Scientist: The target is D-glycero-beta-D-manno-heptose-1,7-bisphosphate 7-phosphatase from Helicobacter pylori: MNTNKALFLDRDGIINIDKGYVSQKEDFEFQKGIFELLKHAKSLGYKLLLITNQSGINRGYYTLKDFEQLTQYLQESLFKELGFNLDGIYFCRHAPEENCACRKPKPSLILQAAKEHQICLEQSFMIGDKESDMLAGLNAKVKNNLLLIQNPLKTPHSWIQCKDFKEMIDLIK

The starting binder is a nanobody: QLQLVESGGGLVQAGGSMRLSCAASRNIADYLVGWHRQAPGKQRELVAKIHYEYESYADSVKGRFTISRDNTKNTVYLQMNSLKVEDTAVYYCAAIDLREDYEYWGQGTQVTVSS

Structure prediction before any mutation:
């Protein structure tokens, strides 16, 4: 039964500042406002599910072990700050040229997470800072897709543009 | 298309210094640029990377190597100090626009450190 609702989240540019292939804890810096967003979603009963492209692994910029250690640091830091952490971590290690099944904008990681956590996608949100995040959410049929973008684009699109996490908090009910 | 040309390699005595340059055919201010190296019979490894003001280094070179960029010259540098024989490798520059997800490589420059 798909009885749960989820906040699907990108990592780089949403959870943390995107410093480019962030792989070490000393480079990991939380985005301003992310704790408030996570607290808000958790208080409303959302599962917090990370969906991240990590092509730096297969391109040789860092290892799977580096990613796993950084993810442990992320989860420990969230727990220390908030008293809870992310409910699931889903990632693609492939470079785009490998033509894998998992890299966003493909929906398969979202669909996998939804199956494992019994998620109703029609009650769920996808948060990202790239078009590929929005397309992944749309391709998975996530109801609400929120793009973090400081200077909103004026052209028509199928997602909601938010300049900051405060606007996203106002939309997640 | 982006072209990258490495220069500055050659023969150097252990304990010496050398600066590599990676010249790009166009503006790369928004690109992640990495220096990689490959010794004979070894896998290629990341040595240093820079993205905007953010730098990072492999443990084997921390404190000895410095990556920097001059965006007015479309050039990224690798300053290598206190060189060891183990630093002998072909050094490659790679540049990625993370939004386009496309990686460009130079042809490499040989660094040979003699004892």
């Amino acid at each position: 039964m798909n009885t749960n609702k989820a906040l699907f989240l990108d990592r780089d540019g949403i959870i943390n500042i995107d410093k480019g292939y962030v792989s070490q804890k000393e480079d990991f810096e939380f985005q301003k406002g992310i704790f408030e967003l996570l607290k808000h979603a958790k208080s409303l009963g959302y599962k917090l599910l990370l969906i991240t492209n990590q092509s730096g692994i297969n391109r040789g910029y860092y290892t799977l072990k580096d990613f796993e250690q950084l993810t442990q640091y992320l989860q420990e830091s969230l727990f220390k700050e908030l008293g809870f952490n992310l409910d699931g971590i889903y990632f693609c290690r492939h470079a785009p040229e490998e033509n894998c099944a998992c890299r966003k904008p493909k929906p398969s990681l979202i669909l996998q997470a939804a199956k494992e956590h019994q998620i109703c996608l029609e009650q769920s949100f996808m948060i990202g800072d790239k078009e590929s995040d929005m397309l992944a959410g749309l391709n998975a049929k996530v109801k609400n897709n929120l793009l973090l973008i400081q200077n909103p684009l004026k052209t028509p699109h199928s997602w909601i543009q938010c300049k900051d996490f405060k606007e996203m908090i106002d939309l997640i009910k | 298309q982006l072209q990258l040309v490495e220069s500055g390699g050659g023969l150097v005595q252990a304990g010496g210094s050398m600066r590599l340059s990676c010249a790009a055919s166009r503006n790369i201010a928004d690109y992640l640029v990495g220096w990689h190296r490959q010794a004979p019979g070894k896998q290629r490894e990341l040595v240093a990377k820079i993205h905007y003001e953010y730098e990072s280094y492999a443990d084997s070179v921390k404190g000895r190597f410095t990556i920097s960029r001059d965006n007015t010259k479309n050039t990224v540098y690798l300053q290598m100090n206190s060189l060891k024989v183990e630093d002998t490798a072909v050094y490659y520059c790679a540049a990625i626009d993370l939004r386009e997800d496309y990686e460009y490589w130079g042809q490499g420059t040989q660094v040979t450190v003699s004892s």

How does it sit?

Colleague: All structures and binding effects here are computed, not measured. Numbering is sequential along each chain, with no antibody scheme. Binder L32, H36, L46, I96 and L98 gather around target Y21 and Y61. In CDR2, K49, H51 and Y54 meet the target loop carrying K19 and G20. In CDR3, D101 and E103 form salt bridges with target R103 and R59, respectively. Each step is compared with the best design so far, the reference.

Scientist: Binder D101 pairs with target R103, rests on P96 and hydrogen-bonds through its backbone to R59. Does D to I at position 101 strengthen binding?

Colleague: No, predicted binding gets weaker. Isoleucine keeps the other contacts but loses the salt bridge, probably leaving target R103 short of a polar partner. Binder I96 also loses its packing against both target tyrosines.

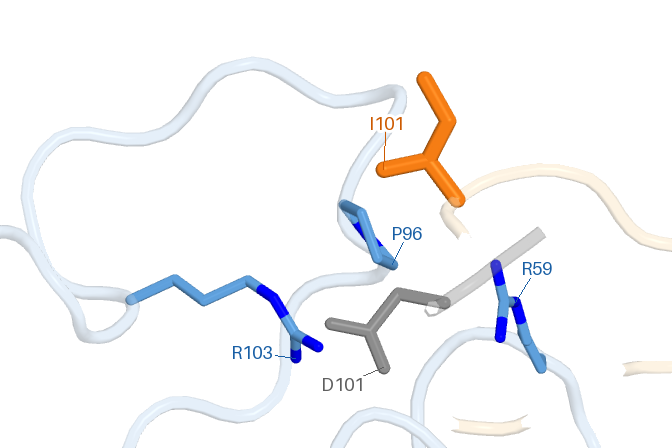
D to I at position 101, with the old side chain gray, the new one orange, and target R59, P96 and R103 blue. Here and below, any dashes link polar atoms that lie close in one sampled model; the text counts only contacts that most of the models share.

Scientist: Binder H51 lies against target K19 and G20, while E103 bonds with target R59 and Y61. Is H to T at position 51 with E to Y at position 103 neutral?

Colleague: No, it's predicted to be very detrimental. No reliable pose emerges, and neither mutation can be singled out.

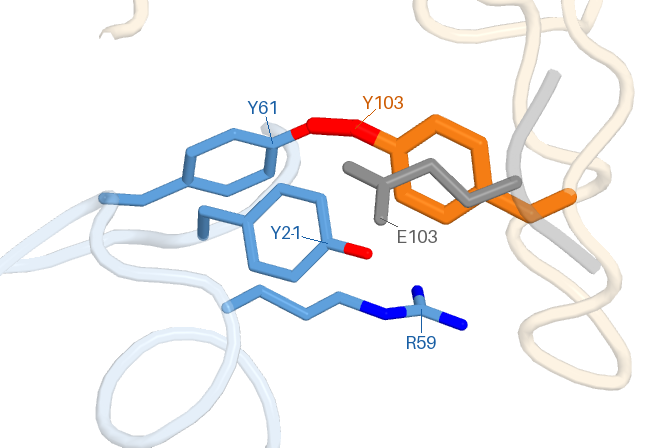
E to Y at position 103, with target Y21, R59 and Y61.

Scientist: In CDR3, I96 touches target Y21 and Y61. Is I to M at position 96 worse than the reference?

Colleague: Yes, far worse in the prediction, with no trustworthy pose. That space may suit compact, branched isoleucine better than a longer, flexible chain.

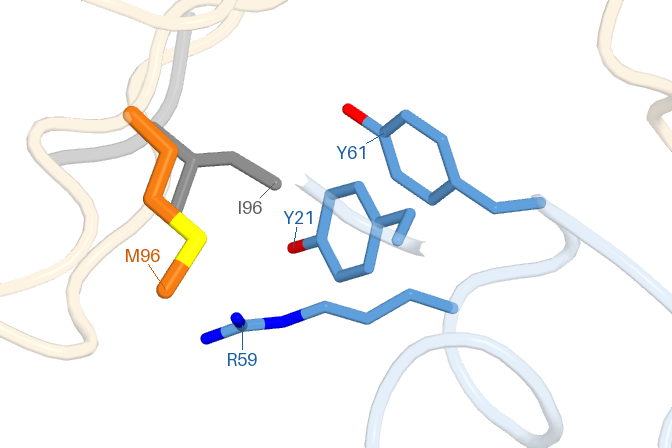
I to M at position 96, with target Y21, R59 and Y61.

Scientist: I wonder how H to Y at position 51, against target K19 and G20, affects recognition.

Colleague: Predicted recognition improves, and this becomes the reference. Tyrosine touches the same residues, but its larger ring may cover the loop better, since glycine leaves the backbone exposed.

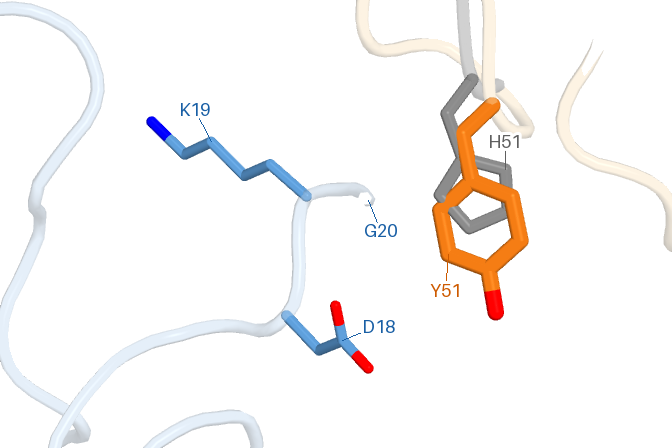
H to Y at position 51, with target D18, K19 and G20.

Scientist: In CDR2, S56 grazes target D27, while binder E103 still bonds with target R59 and Y61. Does S to N at position 56 with E to M at position 103 strengthen binding?

Colleague: No, predicted binding stays about the same. N56 hydrogen-bonds to target D27, while M103 lies against R59 and Y61 without glutamate's polar bonds. The reference stays.

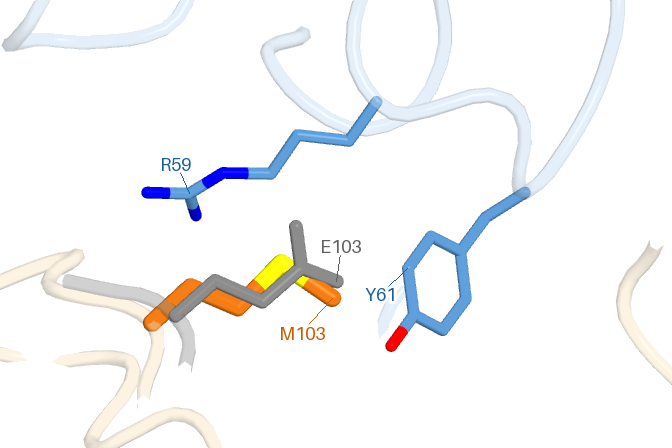
E to M at position 103, with target R59 and Y61.

Scientist: Is E to M at position 103 neutral alone, given glutamate's bonds to target R59 and Y61?

Colleague: Yes, neutral as modelled, so it isn't kept. Methionine contacts both residues, binder K49 gains packing with target Y61, and binder I96 with R59. That plausibly offsets the lost bonds.

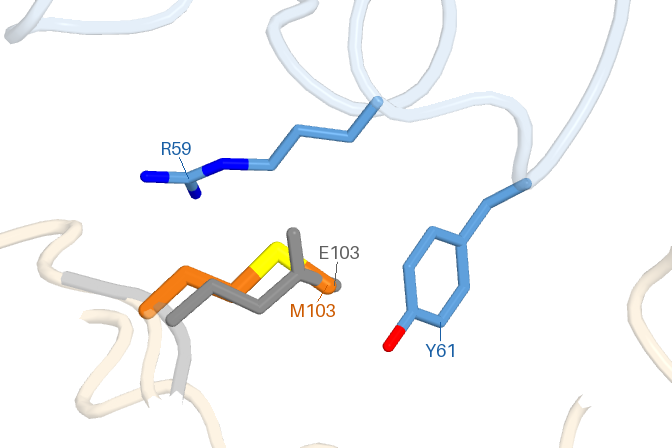
E to M at position 103, with target R59 and Y61.

Scientist: Binder Y51 covers target K19 and G20, and S56 skims target D27. Is Y to N at position 51 with S to N at position 56 worse than the reference?

Colleague: Yes, it's predicted to be worse. N51 hydrogen-bonds to the backbone of target K19 but leaves G20, and N56 bonds to target D27. Since N56 was tolerated earlier, the lost ring is the likelier cause.

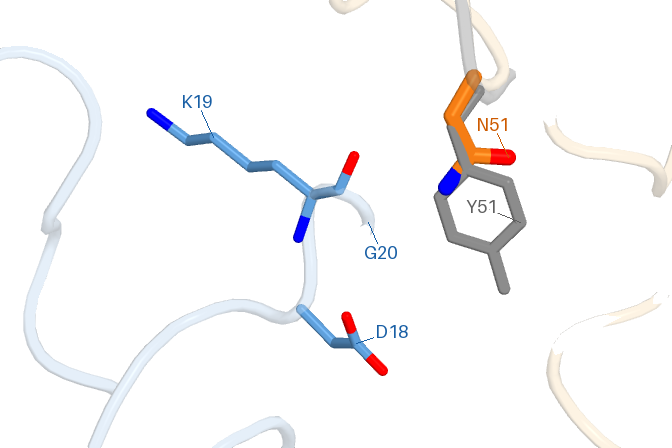
Y to N at position 51, with target D18, K19 and G20.

Scientist: Binder K49 hydrogen-bonds to the backbone of target G20, and E103 holds target R59 and Y61. What does K to Q at position 49 with E to W at position 103 do to recognition?

Colleague: Computed recognition suffers badly. The binder's placement is too uncertain for contacts to explain why.

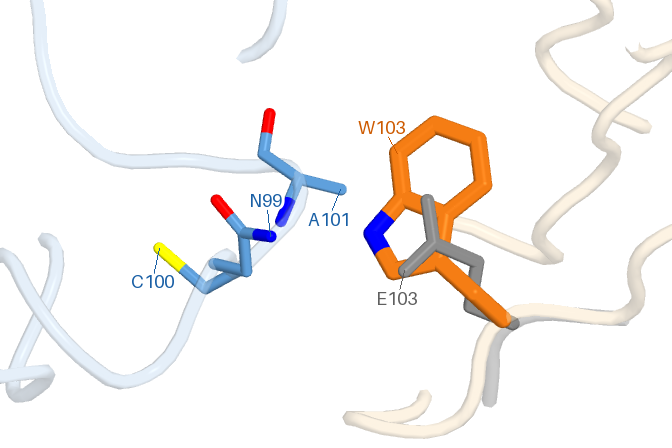
E to W at position 103, with the old binder laid onto the new pose and target N99, C100 and A101.

Scientist: In this reference, D101 pairs with target R59 and R103 and hydrogen-bonds to Y21 and S55. Does D to Q at position 101 strengthen binding?

Colleague: No, expected binding is about the same, and D101 stays. Glutamine hydrogen-bonds to target S55, R59 and R103. Alongside the isoleucine result, this suggests polar bonding matters more than charge itself.

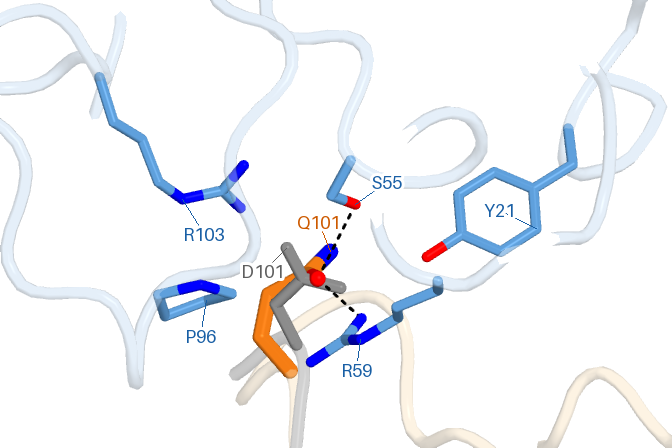
D to Q at position 101, with target Y21, S55, R59, P96 and R103.

Scientist: In CDR3, A94 hardly reaches target Y61, while I96 contacts it and Y21. Is A to Y at position 94 with I to Y at position 96 neutral?

Colleague: No, it's strongly detrimental in the prediction, with no dependable pose. Two added rings may overcrowd the target's tyrosines.

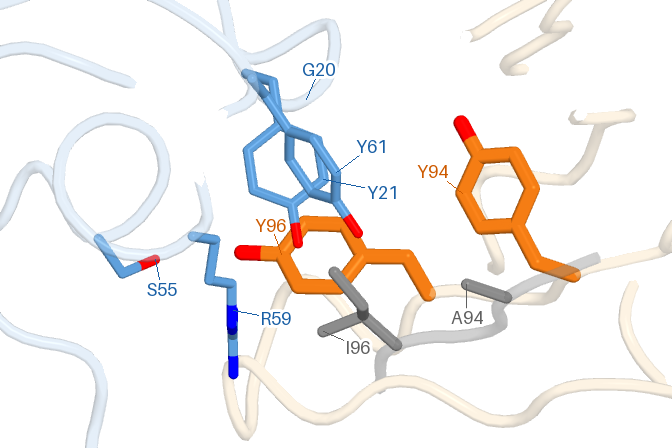
A to Y at position 94 and I to Y at position 96, with target G20, Y21, S55, R59 and Y61.

Scientist: In CDR3, E100 brushes target P96, and E103 bonds with target R59 and Y61. Is E to V at position 100 with E to M at position 103 worse than the reference?

Colleague: No, it's predicted to be slightly better, and both carry forward. V100 still only brushes target P96, and M103 rests against R59 and Y61. Methionine alone was neutral, so valine seems to help in this pairing, though its contacts don't show how.

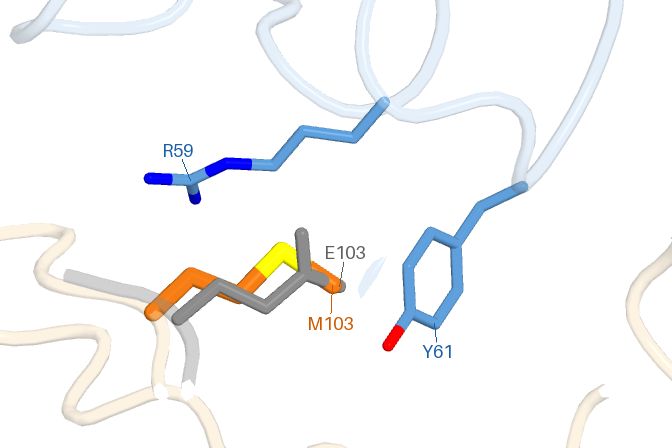
E to M at position 103, with target R59 and Y61.

Scientist: Binder K49 bonds to target G20 and now touches Y61, while binder Y54 leans on target K19. How does K to I at position 49 with Y to W at position 54 affect recognition?

Colleague: Modelled recognition suffers greatly, leaving no credible pose. Isoleucine's side chain cannot make lysine's hydrogen bond, but tryptophan's bulk could also contribute.

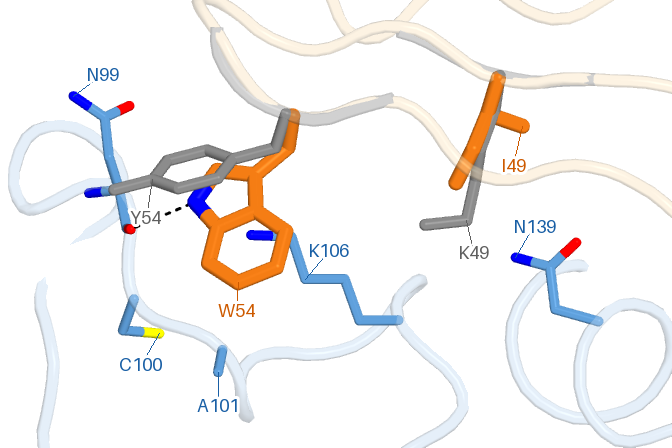
K to I at position 49 and Y to W at position 54, with the old binder laid onto the new pose and target N99, C100, A101, K106 and N139.

Scientist: Binder S56 still scarcely meets target D27. Does S to N at position 56 alone strengthen binding?

Colleague: Yes, predicted binding strengthens slightly, making this the reference. The longer amide reaches target D27 with a hydrogen bond. The benefit seems modest, since that bond brought no clear gain earlier.

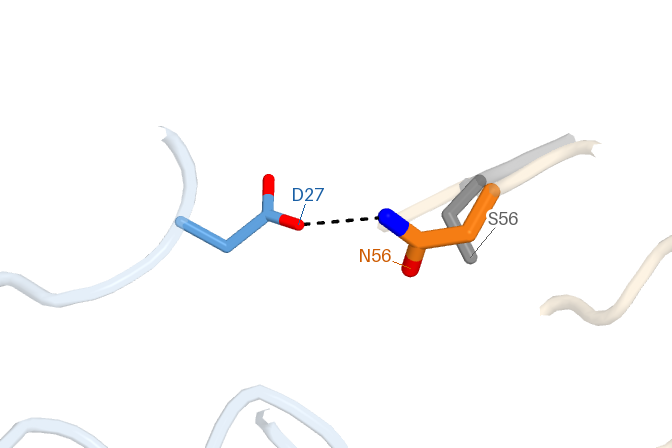
S to N at position 56, with target D27.

Scientist: Binder K49 and N56 bond to target G20 and D27, respectively. Is K to T at position 49 with N to Y at position 56 neutral?

Colleague: No, it's computed to be highly detrimental, and the pose is unresolved. Both bonds may be lost, but the effects can't be separated.

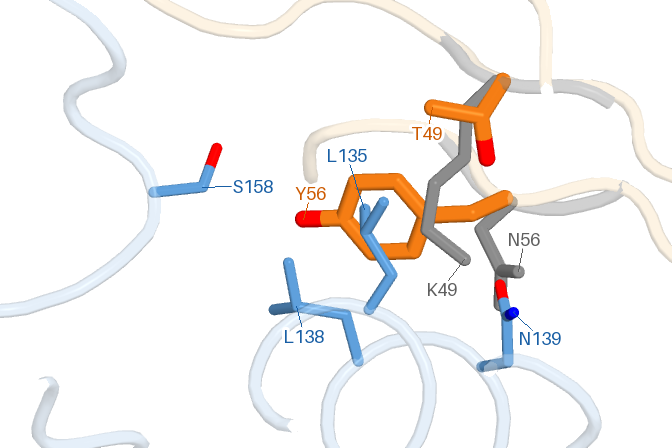
K to T at position 49 and N to Y at position 56, with the old binder laid onto the new pose and target L135, L138, N139 and S158.

Scientist: In CDR1, Y31 has no lasting target contact, and in CDR3, Y102 grazes target R59. Is Y to D at position 31 with Y to E at position 102 worse than the reference?

Colleague: No, they're predicted to be comparable, and the reference stays. Binder R99 gains a bond to the backbone of target D129, but both new residues remain peripheral, which may explain the tolerance.

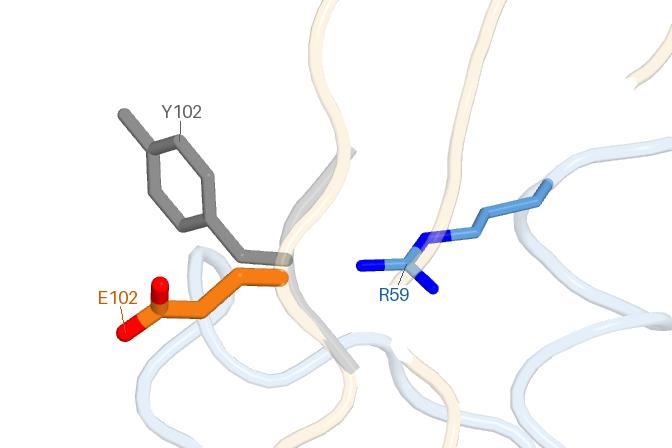
Y to E at position 102, with target R59.

Scientist: Binder Y51 covers target K19 and G20, and I96 meets target Y21 and Y61. I wonder what Y to Q at position 51 with I to E at position 96 does to recognition.

Colleague: Predicted recognition falls sharply, with no convincing pose. Burying a charge against the target's tyrosines is probably costly, though losing the ring at 51 may matter too.

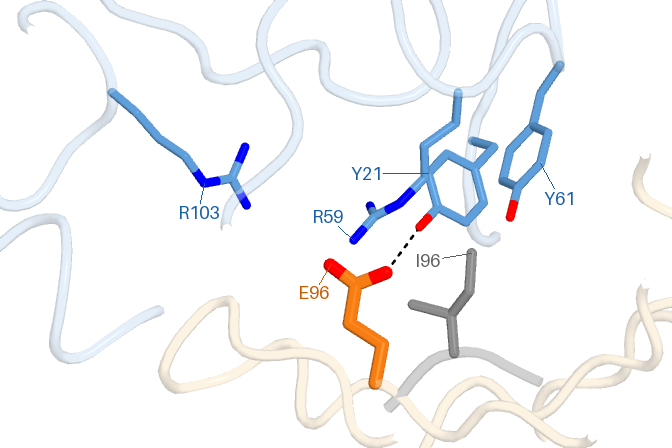
I to E at position 96, with target Y21, R59, Y61 and R103.

Scientist: Starting from those same contacts, does Y to K at position 51 with I to V at position 96 strengthen binding?

Colleague: No, modelled binding weakens. K51 gains a salt bridge to target D18 but leaves G20, and V96 keeps target Y21 but loses Y61. The lost packing apparently outweighs the new charge pair.

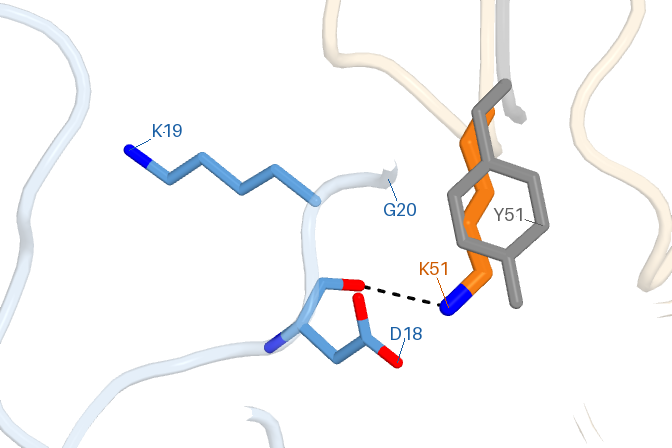
Y to K at position 51, with target D18, K19 and G20.

Scientist: In CDR2, E55 makes no persistent target contact, and binder Y102 skims target R59. Is E to I at position 55 with Y to P at position 102 neutral?

Colleague: No, it's predicted to be detrimental. Contacts at both positions are unchanged and don't explain it. Proline might distort CDR3, but it isn't tested alone.

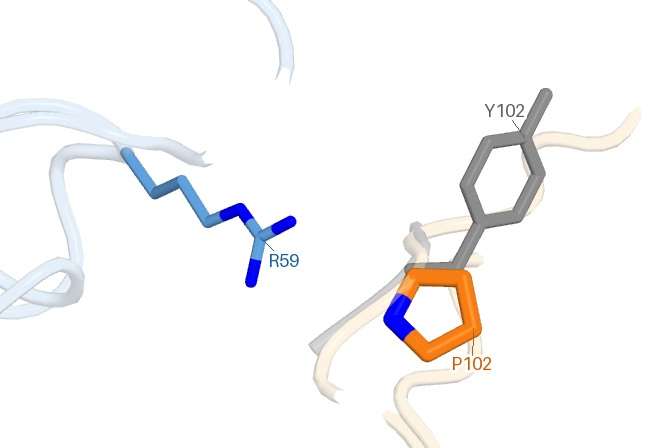
Y to P at position 102, with target R59.

Scientist: In CDR3, R99 has no stable target partner. Is R to E at position 99 worse than the reference?

Colleague: Yes, worse as computed. E99 just reaches target D129 and K130. Repulsion from D129 is possible, but such faint contacts settle little.

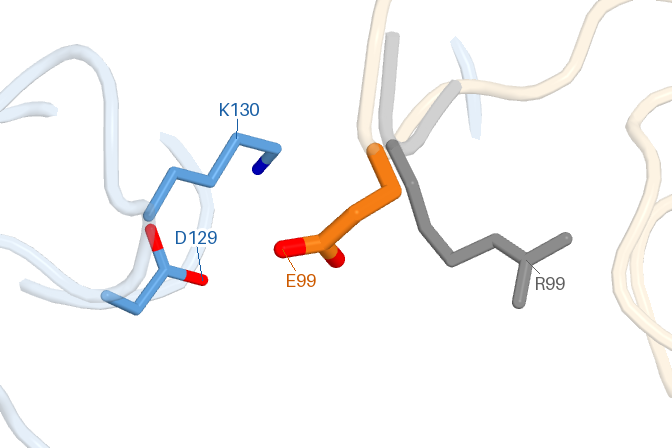
R to E at position 99, with target D129 and K130.

Scientist: Which design ranks best overall?

Colleague: The one with Y51, N56, V100 and M103. It has a confidently modelled interface and is predicted to bind far better than the start: QLQLVESGGGLVQAGGSMRLSCAASRNIADYLVGWHRQAPGKQRELVAKIYYEYENYADSVKGRFTISRDNTKNTVYLQMNSLKVEDTAVYYCAAIDLRVDYMYWGQGTQVTVSS

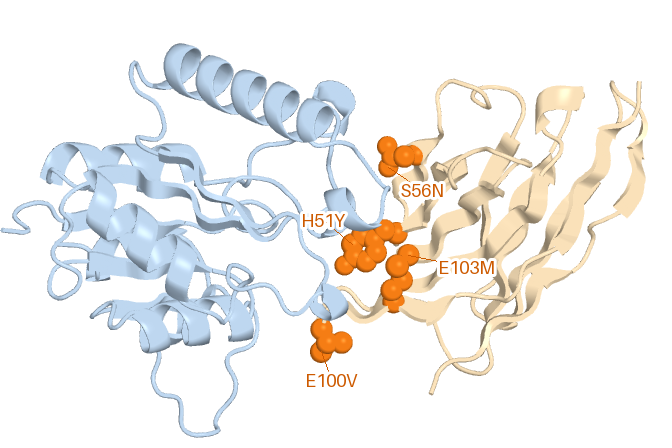
The whole final complex, with the target pale blue, the binder pale orange and side chains that differ from the start as orange spheres.

Scientist: What does this target want from a binder?

Colleague: The predictions favor close packing around target Y21 and Y61, supplied by binder L32, H36, L46, I96, L98 and M103, although glutamate serves comparably at 103. They favor tyrosine at 51 over target K19 and G20, and a polar residue at 101, aspartate or glutamine, facing target S55, R59 and R103. Asparagine at 56, reaching target D27, adds a little, as does valine at 100 alongside M103.

They also favor keeping I96, and K49 with its bond to target G20. Every variant replacing either fares worse, though K49 is only ever changed with a second mutation. They argue against a hydrophobic residue at 101, an acid at 99 and, less certainly, large rings at 94, 96 or 103 and proline at 102. At 51, they caution against trading the ring's packing for a new polar bond.